Engineer: The target is a Knr4/Smi1-like domain-containing protein from Enterobacteriaceae: MQHIIVDSEIGLTQEDFVELEKKFNWKFPKTFKEFYLNNNGGELADEYADNDFLLSGFIPFKYGSAPIERTYKDLVDDFPELKDFVPFADDQGGNCFLISMRKKDYGKVYIWLMDEKELAFVIDSFDALINEIE

The starting binder is a nanobody: EVQLQASGGGLVQAGGSLRLSCAASGSLSGSVTLAWYRQSPGKERELVAKSMRRIIYYADSVKGRFTISNDAAKNTVDLQMNSLKPEDTAVYYCNAQTGGRRNRGGEPISVWGQGTQVTVSS

Here is the predicted structure of the unmutated complex.
């Protein structure tokens, strides 16, 4: 995990996550929070660039030019149907990986196809996604 | 440079099947996204099926009837179309896109094939 991500933003605290979850009424899976506490976003290292999901990088919370909070608001403003999904990563074609907050499929990972405006299923969990990249 | 050529179109009765094939002149191993689109007269081109490595998308209108596949050894991307309906009548286009990293200064390079006409009669 440590070697997979480069150029992370300023680190998050546990208190940052409490505030974020309260503000947005989000509840993230434990493995997702642990990942972001260790790596607040960043790019995939070169040796992982040719991964099975074409994932290019993780969007940081709080810091950076386009943190998850802003990306979420912009996405939902354009596509209200995405209100229960949280963007966390990009693919190499400009599409956005989302984690579901819906009760029926909580924690499942989707991708929003920006050009087509369509949602596609990716994998059952964030942990599964990370393990498949490694 | 990769060039694509689509084939397999034609006239078929409703309920029938067709297999479209998109042959590449260069290696598809550098291509990370393979897709089929279609365009009916007077309508915008729409995505039919897309393969992004492990992620596969189908439009709702074709789910369960169409299957996208690729064969690196044969250097093709295919679209198996079953249970065809008159509404599937369109020109079908294949597309291949190479990977790019935004931080590497590379933009994805998109290549389109010539279209192939599919006509489904009642």
């Amino acid at each position: 995990m440590q070697h997979i991500i480069v150029d992370s933003e300023i680190g998050l605290t546990q208190e940052d996550f409490v505030e974020l979850e309260k503000k947005f009424n989000w509840k993230f899976p434990k493995t997702f929070k642990e990942f972001y506490l260790n790596n607040n976003g960043g790019e995939l290292a070169d040796e992982y660039a040719d991964n099975d999901f074409l994932l290019s990088g993780f969007i940081p919370f709080k810091y950076g030019s386009a943190p998850i909070e802003r990306t979420y608001k912009d996405l939902v403003d354009d596509f209200p149907e995405l209100k229960d999904f949280v963007p966390f990563a990009d693919d190499q074609g400009g599409n956005c990986f989302l984690i579901s907050m819906r009760k029926k499929d909580y924690g499942k990972v989707y991708i929003w196809l920006m050009d087509e405006k369509e949602l596609a299923f990716v994998i059952d969990s964030f942990d599964a996604l990370i393990n498949e990249i490694e | 440079e990769v060039q694509l050529q689509a084939s397999g179109g034609g006239l078929v009765q409703a309920g029938g099947s067709l297999r479209l094939s998109c042959a590449a002149s260069g290696s598809l191993s550098g291509s990370v996204t393979l897709a089929w689109y279609r365009q009916s007269p007077g309508k915008e081109r729409e995505l039919v099926a897309k393969s992004m490595r492990r992620i596969i998308y189908y439009a709702d209108s074709v789910k369960g009837r169409f299957t996208i596949s690729n064969d690196a050894a044969k250097n093709t991307v295919d679209l198996q179309m079953n249970s065809l309906k008159p509404e599937d009548t369109a020109v079908y286009y294949c597309n291949a896109q190479t990977g790019g990293r935004r931080n590497r200064g590379g933009e994805p390079i998109s290549v389109w094939g010539q279209g192939t006409q599919v006509t489904v009669s009642s």

Where do they meet?

Analyst: All structures and outcomes here are computed, not measured. The binder's CDR2 covers hydrophobic target residues, including Phe53, Phe97, Ile111, Leu113 and Val122, bordered by acidic Asp50, Asp52, Glu116 and Glu132. CDR3 reaches target Asp46. Numbering is sequential along each chain, not an antibody scheme. Each variant is built on and compared with the template, the best binder so far.

Engineer: Binder Val32 touches target Leu54, Tyr57 lies against target Leu113, Glu118 and Ala120, and Arg101 hydrogen-bonds to target Leu44's backbone. Would the p.Val32Pro, p.Tyr57Arg, p.Arg101His variant bind less well?

Analyst: Yes, far less well, by prediction. No reliable pose emerges, and any of these disturbed contacts could be responsible.

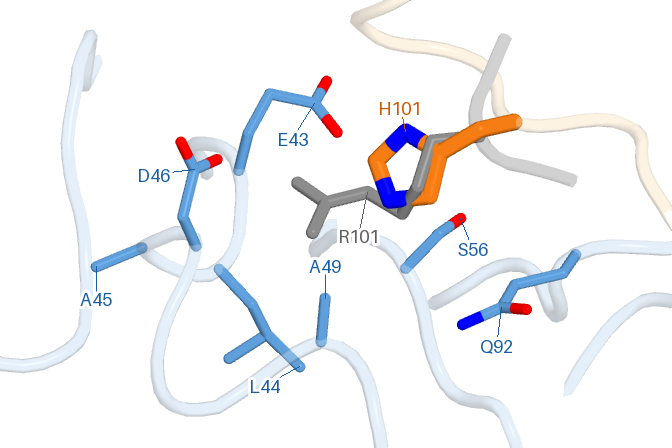
Binder p.Arg101His (old side chain gray, new orange) with target Glu43, Leu44, Asp46 and Ala49 (blue). Each close-up shows one of several predicted models, with close polar atoms joined by dashes; the text goes by what most predictions agree on, which may be fewer bonds.

Engineer: Binder Arg53 pairs with target Asp50, while Glu107 has no lasting contact. Do p.Arg53Gly, p.Tyr57Leu and p.Glu107Asp make a better binder?

Analyst: No, a worse one is predicted, with an uncertain pose. Losing the positive charge or the aromatic ring may hurt.

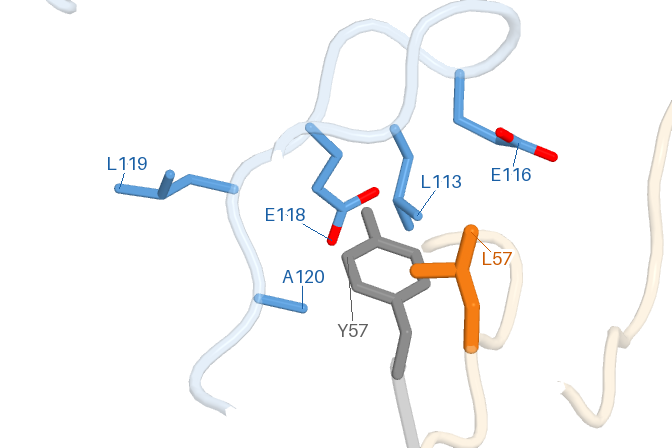
Binder p.Tyr57Leu with target Leu113, Glu118 and Ala120.

Engineer: Binder Arg54 bonds backbone to backbone with target Asp52 and pairs with Glu132. Tell me whether p.Arg53Lys, p.Arg54Lys and p.Tyr57Phe leave binding better or worse.

Analyst: Better, as modelled, and this becomes the template. Lys53 adds a hydrogen bond to target Asp50's backbone, and Lys54 adds a salt bridge to target Asp52. Phe57 keeps the ring's packing without the hydrogen bond to target Glu118. Lysines may fit this acidic loop better, though no substitution is isolated.

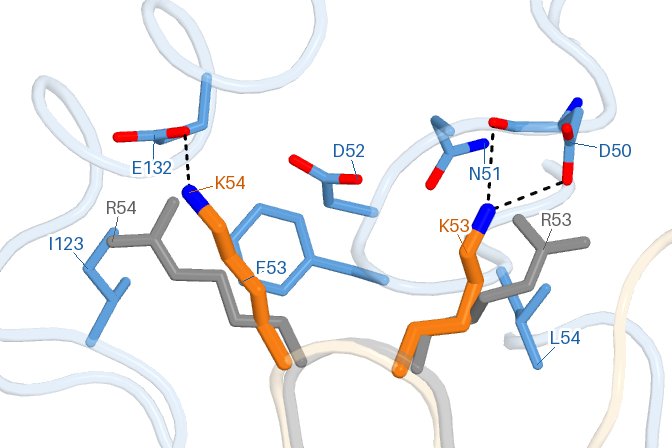
Binder p.Arg54Lys and p.Arg53Lys with target Asp50, Asp52 and Glu132.

Engineer: Binder Ile55 nestles among target Phe53, Phe97, Ile111 and Val122, and Arg101 now pairs with target Asp46. Is combining p.Ile55Leu, p.Phe57Leu and p.Arg101Leu neutral?

Analyst: No, it's predicted to be very detrimental, leaving no dependable pose. Leucine's hydrophobicity probably cannot replace the lost shapes and charge.

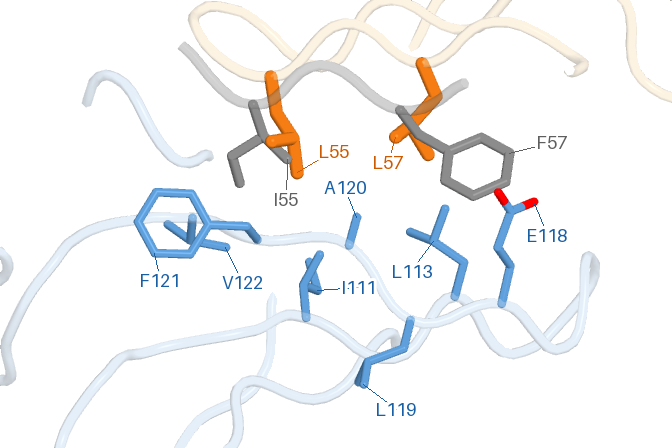
Binder p.Ile55Leu and p.Phe57Leu with target Ile111, Leu113 and Val122.

Engineer: Binder Ser31 hydrogen-bonds to target Asp50 and touches Leu54, while Gly99 lacks a stable partner. Would the p.Ser31Leu, p.Gly99Leu variant bind less well?

Analyst: No, it's expected to bind better, and both carry forward. Leu31 gives up serine's contacts, but Leu99 and Val32 settle against target Leu54, and binder Arg102 pairs with target Glu43. Covering that hydrophobic leucine plausibly helps.

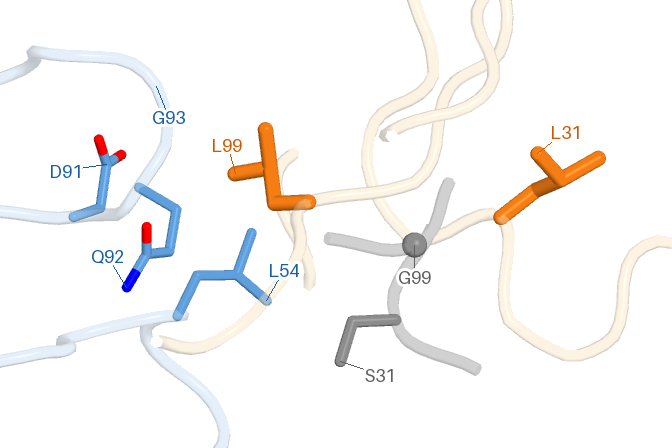
Binder p.Gly99Leu and p.Ser31Leu with target Leu54, Asp91 and Gly93, the old binder overlaid on the new pose.

Engineer: With binder Ile55 in the hydrophobic patch and Leu99 on target Leu54, do p.Ile55Met and p.Leu99Phe make a better binder?

Analyst: No, a far worse one, by prediction. Phe99 additionally reaches target Gln92 and Gly93, but Met55 misses target Phe97 and Ile111, and binder Lys54 loses its backbone bond. CDR2 seems less well seated.

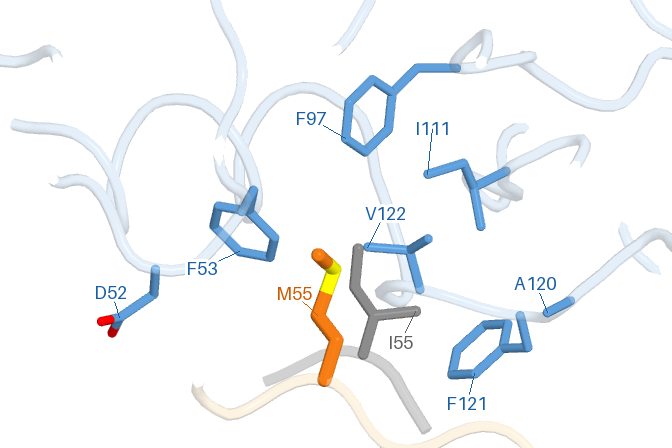
Binder p.Ile55Met with target Phe53, Phe97, Ile111 and Val122.

Engineer: Binder Lys53 hydrogen-bonds to the target backbone at Asp50 and Asn51, while Arg104 currently holds nothing steadily. Do p.Lys53Tyr and p.Arg104Asn leave binding better or worse?

Analyst: Far worse, as computed, with no trustworthy pose. Removing positive charges beside an acidic surface is a likely cause.

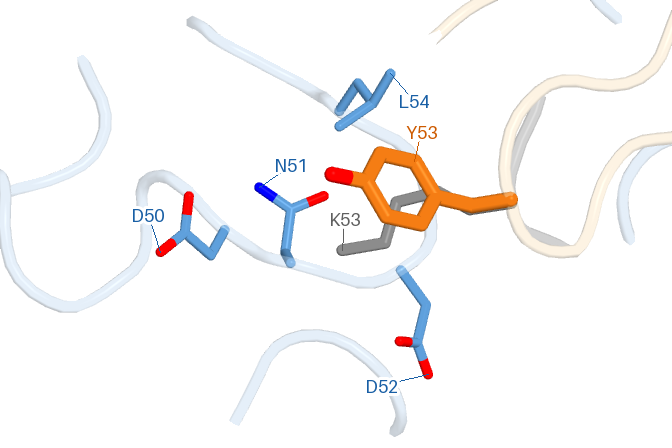
Binder p.Lys53Tyr with target Asp50, Asn51, Asp52 and Leu54.

Engineer: Neither Gln97 nor Asn103 of the binder keeps a target contact. Is p.Gln97Gly with p.Asn103Arg neutral?

Analyst: No, it's predicted to be beneficial, giving a new template. Gly97 stays unengaged, while Arg103 forms salt bridges with target Glu43 and Asp90 and hydrogen-bonds to Ser56. That may outweigh losses elsewhere, including binder Arg102's bridge to target Glu43.

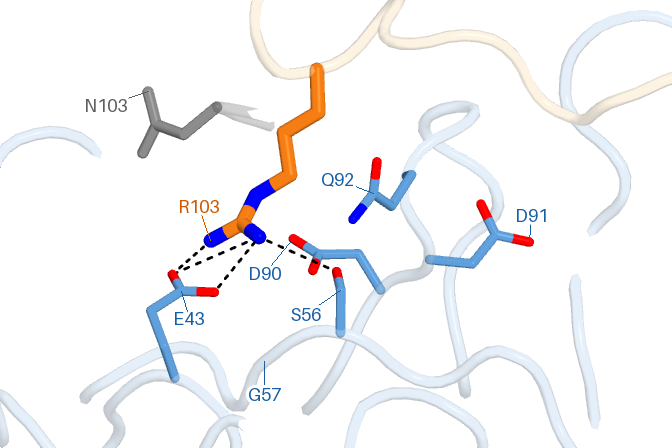
Binder p.Asn103Arg with target Glu43, Ser56 and Asp90, the old binder overlaid on the new pose.

Engineer: Binder Thr33 has no regular partner, Ile56 grazes target Ala120, and Arg101 now just brushes target Gln92. Would the p.Thr33Val, p.Ile56Leu, p.Arg101Lys variant bind less well?

Analyst: No, about as well in the model, so the template stays. Leu56 also skims target Phe121, but these conservative changes are probably too peripheral to matter.

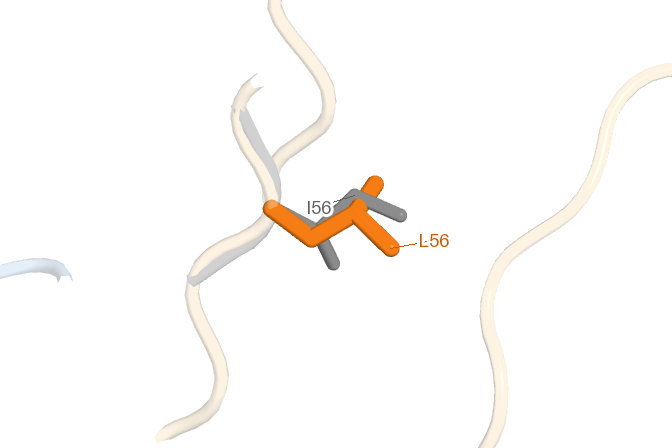
Binder p.Ile56Leu, with no target residue near enough to draw.

Engineer: Binder Leu34 and Ser110 also lack lasting contacts. Do p.Leu34Trp, p.Arg101Lys and p.Ser110Asp make a better binder?

Analyst: Yes, they're predicted to, and all carry forward. The contacts don't explain it: Trp34 and Asp110 gain none, Lys101 only brushes target Gln92, and Arg103 loses its bridge to target Asp90.

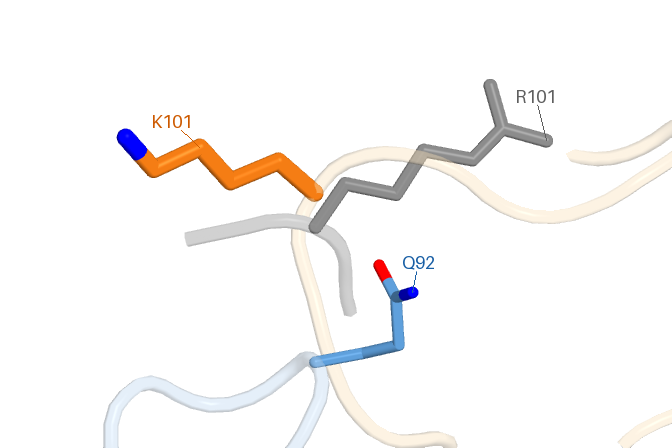
Binder p.Arg101Lys with target Gln92.

Engineer: Binder Lys53 pairs with target Asp50, Phe57 covers target Leu113, and Leu99 meets target Leu54, Asp91 and Gly93. Tell me whether p.Lys53Asp, p.Phe57Lys and p.Leu99Ile leave binding better or worse.

Analyst: Far worse, by prediction, and the pose is unresolved. Asp53 could repel the acidic loop, while Lys57 sacrifices the ring.

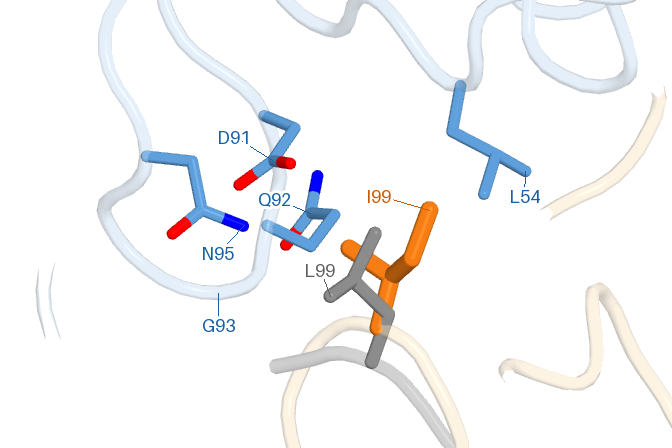
Binder p.Leu99Ile with target Leu54, Asp91 and Gly93, the variant overlaid on the earlier pose.

Engineer: Returning to binder Ile55 in its patch and Leu99 on target Leu54, is p.Ile55Ser with p.Leu99Phe neutral?

Analyst: No, it's modelled as highly detrimental, and the pose changes. Ser55 hydrogen-bonds to target Glu132, while Phe99 takes over target Phe53 and Val122. Small, polar serine presumably cannot anchor the patch.

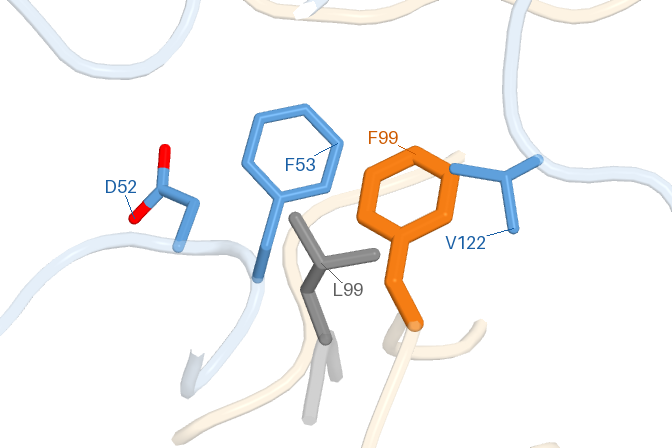
Binder p.Leu99Phe with target Asp52, Phe53 and Val122, the old binder overlaid on the new pose.

Engineer: Binder Ser29, Thr33 and Arg102 make no persistent contacts. Would the p.Ser29Pro, p.Thr33Val, p.Arg102Pro variant bind less well?

Analyst: Yes, weaker binding is expected. The replacements stay unengaged too, so contacts offer no explanation, though prolines might constrain the loops unfavorably.

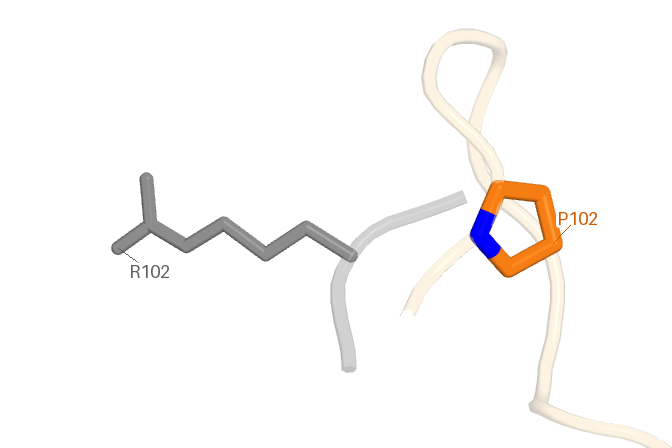
Binder p.Arg102Pro, the old binder overlaid on the new pose, with no target residue near enough to draw.

Engineer: Binder Lys54 bridges target Asp52 and Glu132, Arg104 again pairs with target Asp46, and Arg102 is unpartnered. Do p.Lys54Asn, p.Arg102Leu and p.Arg104Ile make a better binder?

Analyst: No, a worse one, as computed. Asn54 still hydrogen-bonds to target Asp52 but leaves Phe53, and Leu102 and Ile104 find no stable partner. The lost salt bridges probably matter.

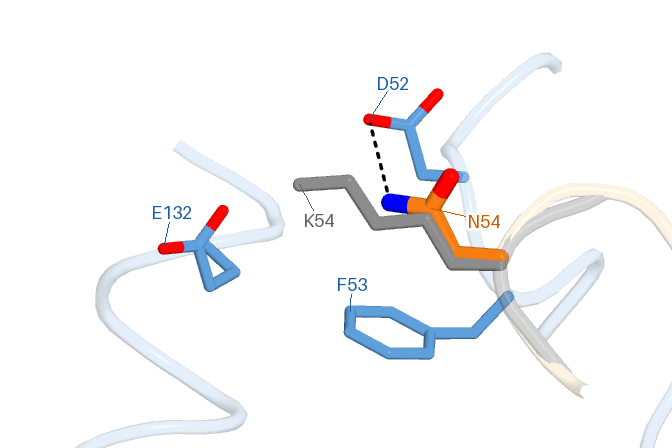
Binder p.Lys54Asn with target Asp52, Phe53 and Glu132.

Engineer: Binder Met52 rests on target Leu113, and Leu99 on target Leu54. Do p.Met52Tyr and p.Leu99Trp leave binding better or worse?

Analyst: Much worse, by prediction, without a credible pose. The bulky rings may crowd the interface.

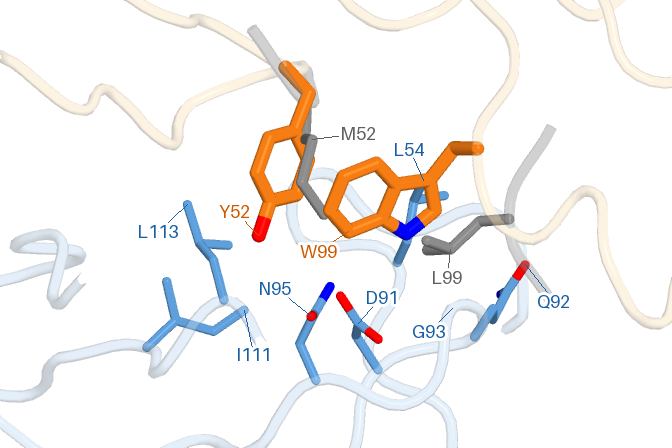
Binder p.Leu99Trp and p.Met52Tyr with target Leu54, Asp91, Gly93 and Leu113.

Engineer: Binder Lys54 holds its salt bridges, and Phe57 and Leu99 their packing. Is combining p.Lys54Tyr, p.Phe57Tyr and p.Leu99His neutral?

Analyst: No, it's predicted to be severely detrimental, with no settled pose. Tyr57 fits in the starting design, so the other substitutions are likelier causes.

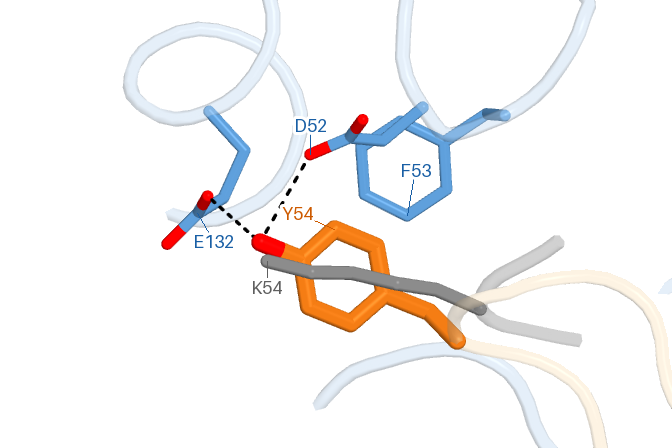
Binder p.Lys54Tyr with target Asp52, Phe53 and Glu132.

Engineer: Binder Lys53 pairs with target Asp50, Phe57 covers target Leu113, Glu118 and Ala120, and Gly100 grazes target Gln92 and Gly93. Would the p.Lys53Arg, p.Phe57Leu, p.Gly100Ala variant bind less well?

Analyst: Yes, less well in the model. Arg53 keeps the salt bridge and Ala100 remains marginal, but Leu57 trades target Ala120 for Glu116. Every Leu57 variant fares worse, suggesting the ring matters, though none isolates it.

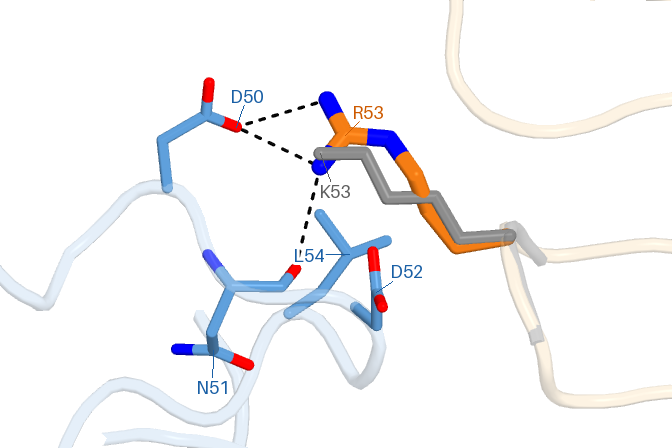
Binder p.Lys53Arg with target Asp50, Asn51, Asp52 and Leu54.

Engineer: Which design comes out best?

Analyst: The template carrying p.Ser31Leu, p.Leu34Trp, p.Arg53Lys, p.Arg54Lys, p.Tyr57Phe, p.Gln97Gly, p.Gly99Leu, p.Arg101Lys, p.Asn103Arg and p.Ser110Asp. It has a confidently modelled interface and is predicted to bind far better than the start: EVQLQASGGGLVQAGGSLRLSCAASGSLSGLVTWAWYRQSPGKERELVAKSMKKIIFYADSVKGRFTISNDAAKNTVDLQMNSLKPEDTAVYYCNAGTLGKRRRGGEPIDVWGQGTQVTVSS

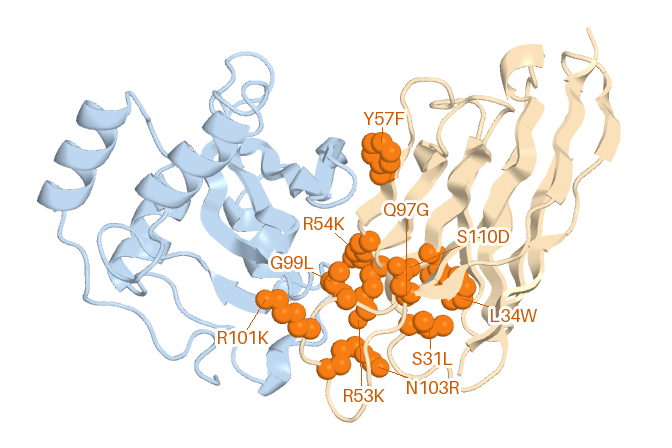
The final complex, target pale blue and binder pale orange, with changed side chains as orange spheres.

Engineer: What does this target want from a binder?

Analyst: The predictions favor a closely fitted hydrophobic center edged with positive charge. Binder Ile55 fills the patch of target Phe53, Phe97, Ile111 and Val122. Binder Met52 and an aromatic Phe57 cover target Leu113, while Val32 and Leu99 cover target Leu54. Around them, binder Lys50 meets target Glu116, Lys53 meets target Asp50, Lys54 meets target Asp52 and Glu132, and Arg104 meets target Asp46.

They disfavor replacing binder Ile55, removing the ring at 57, putting rings at 52 or 99, losing positive charge at 53 or 54, and adding loop prolines. Because the substitutions come in groups, each of these preferences remains an inference.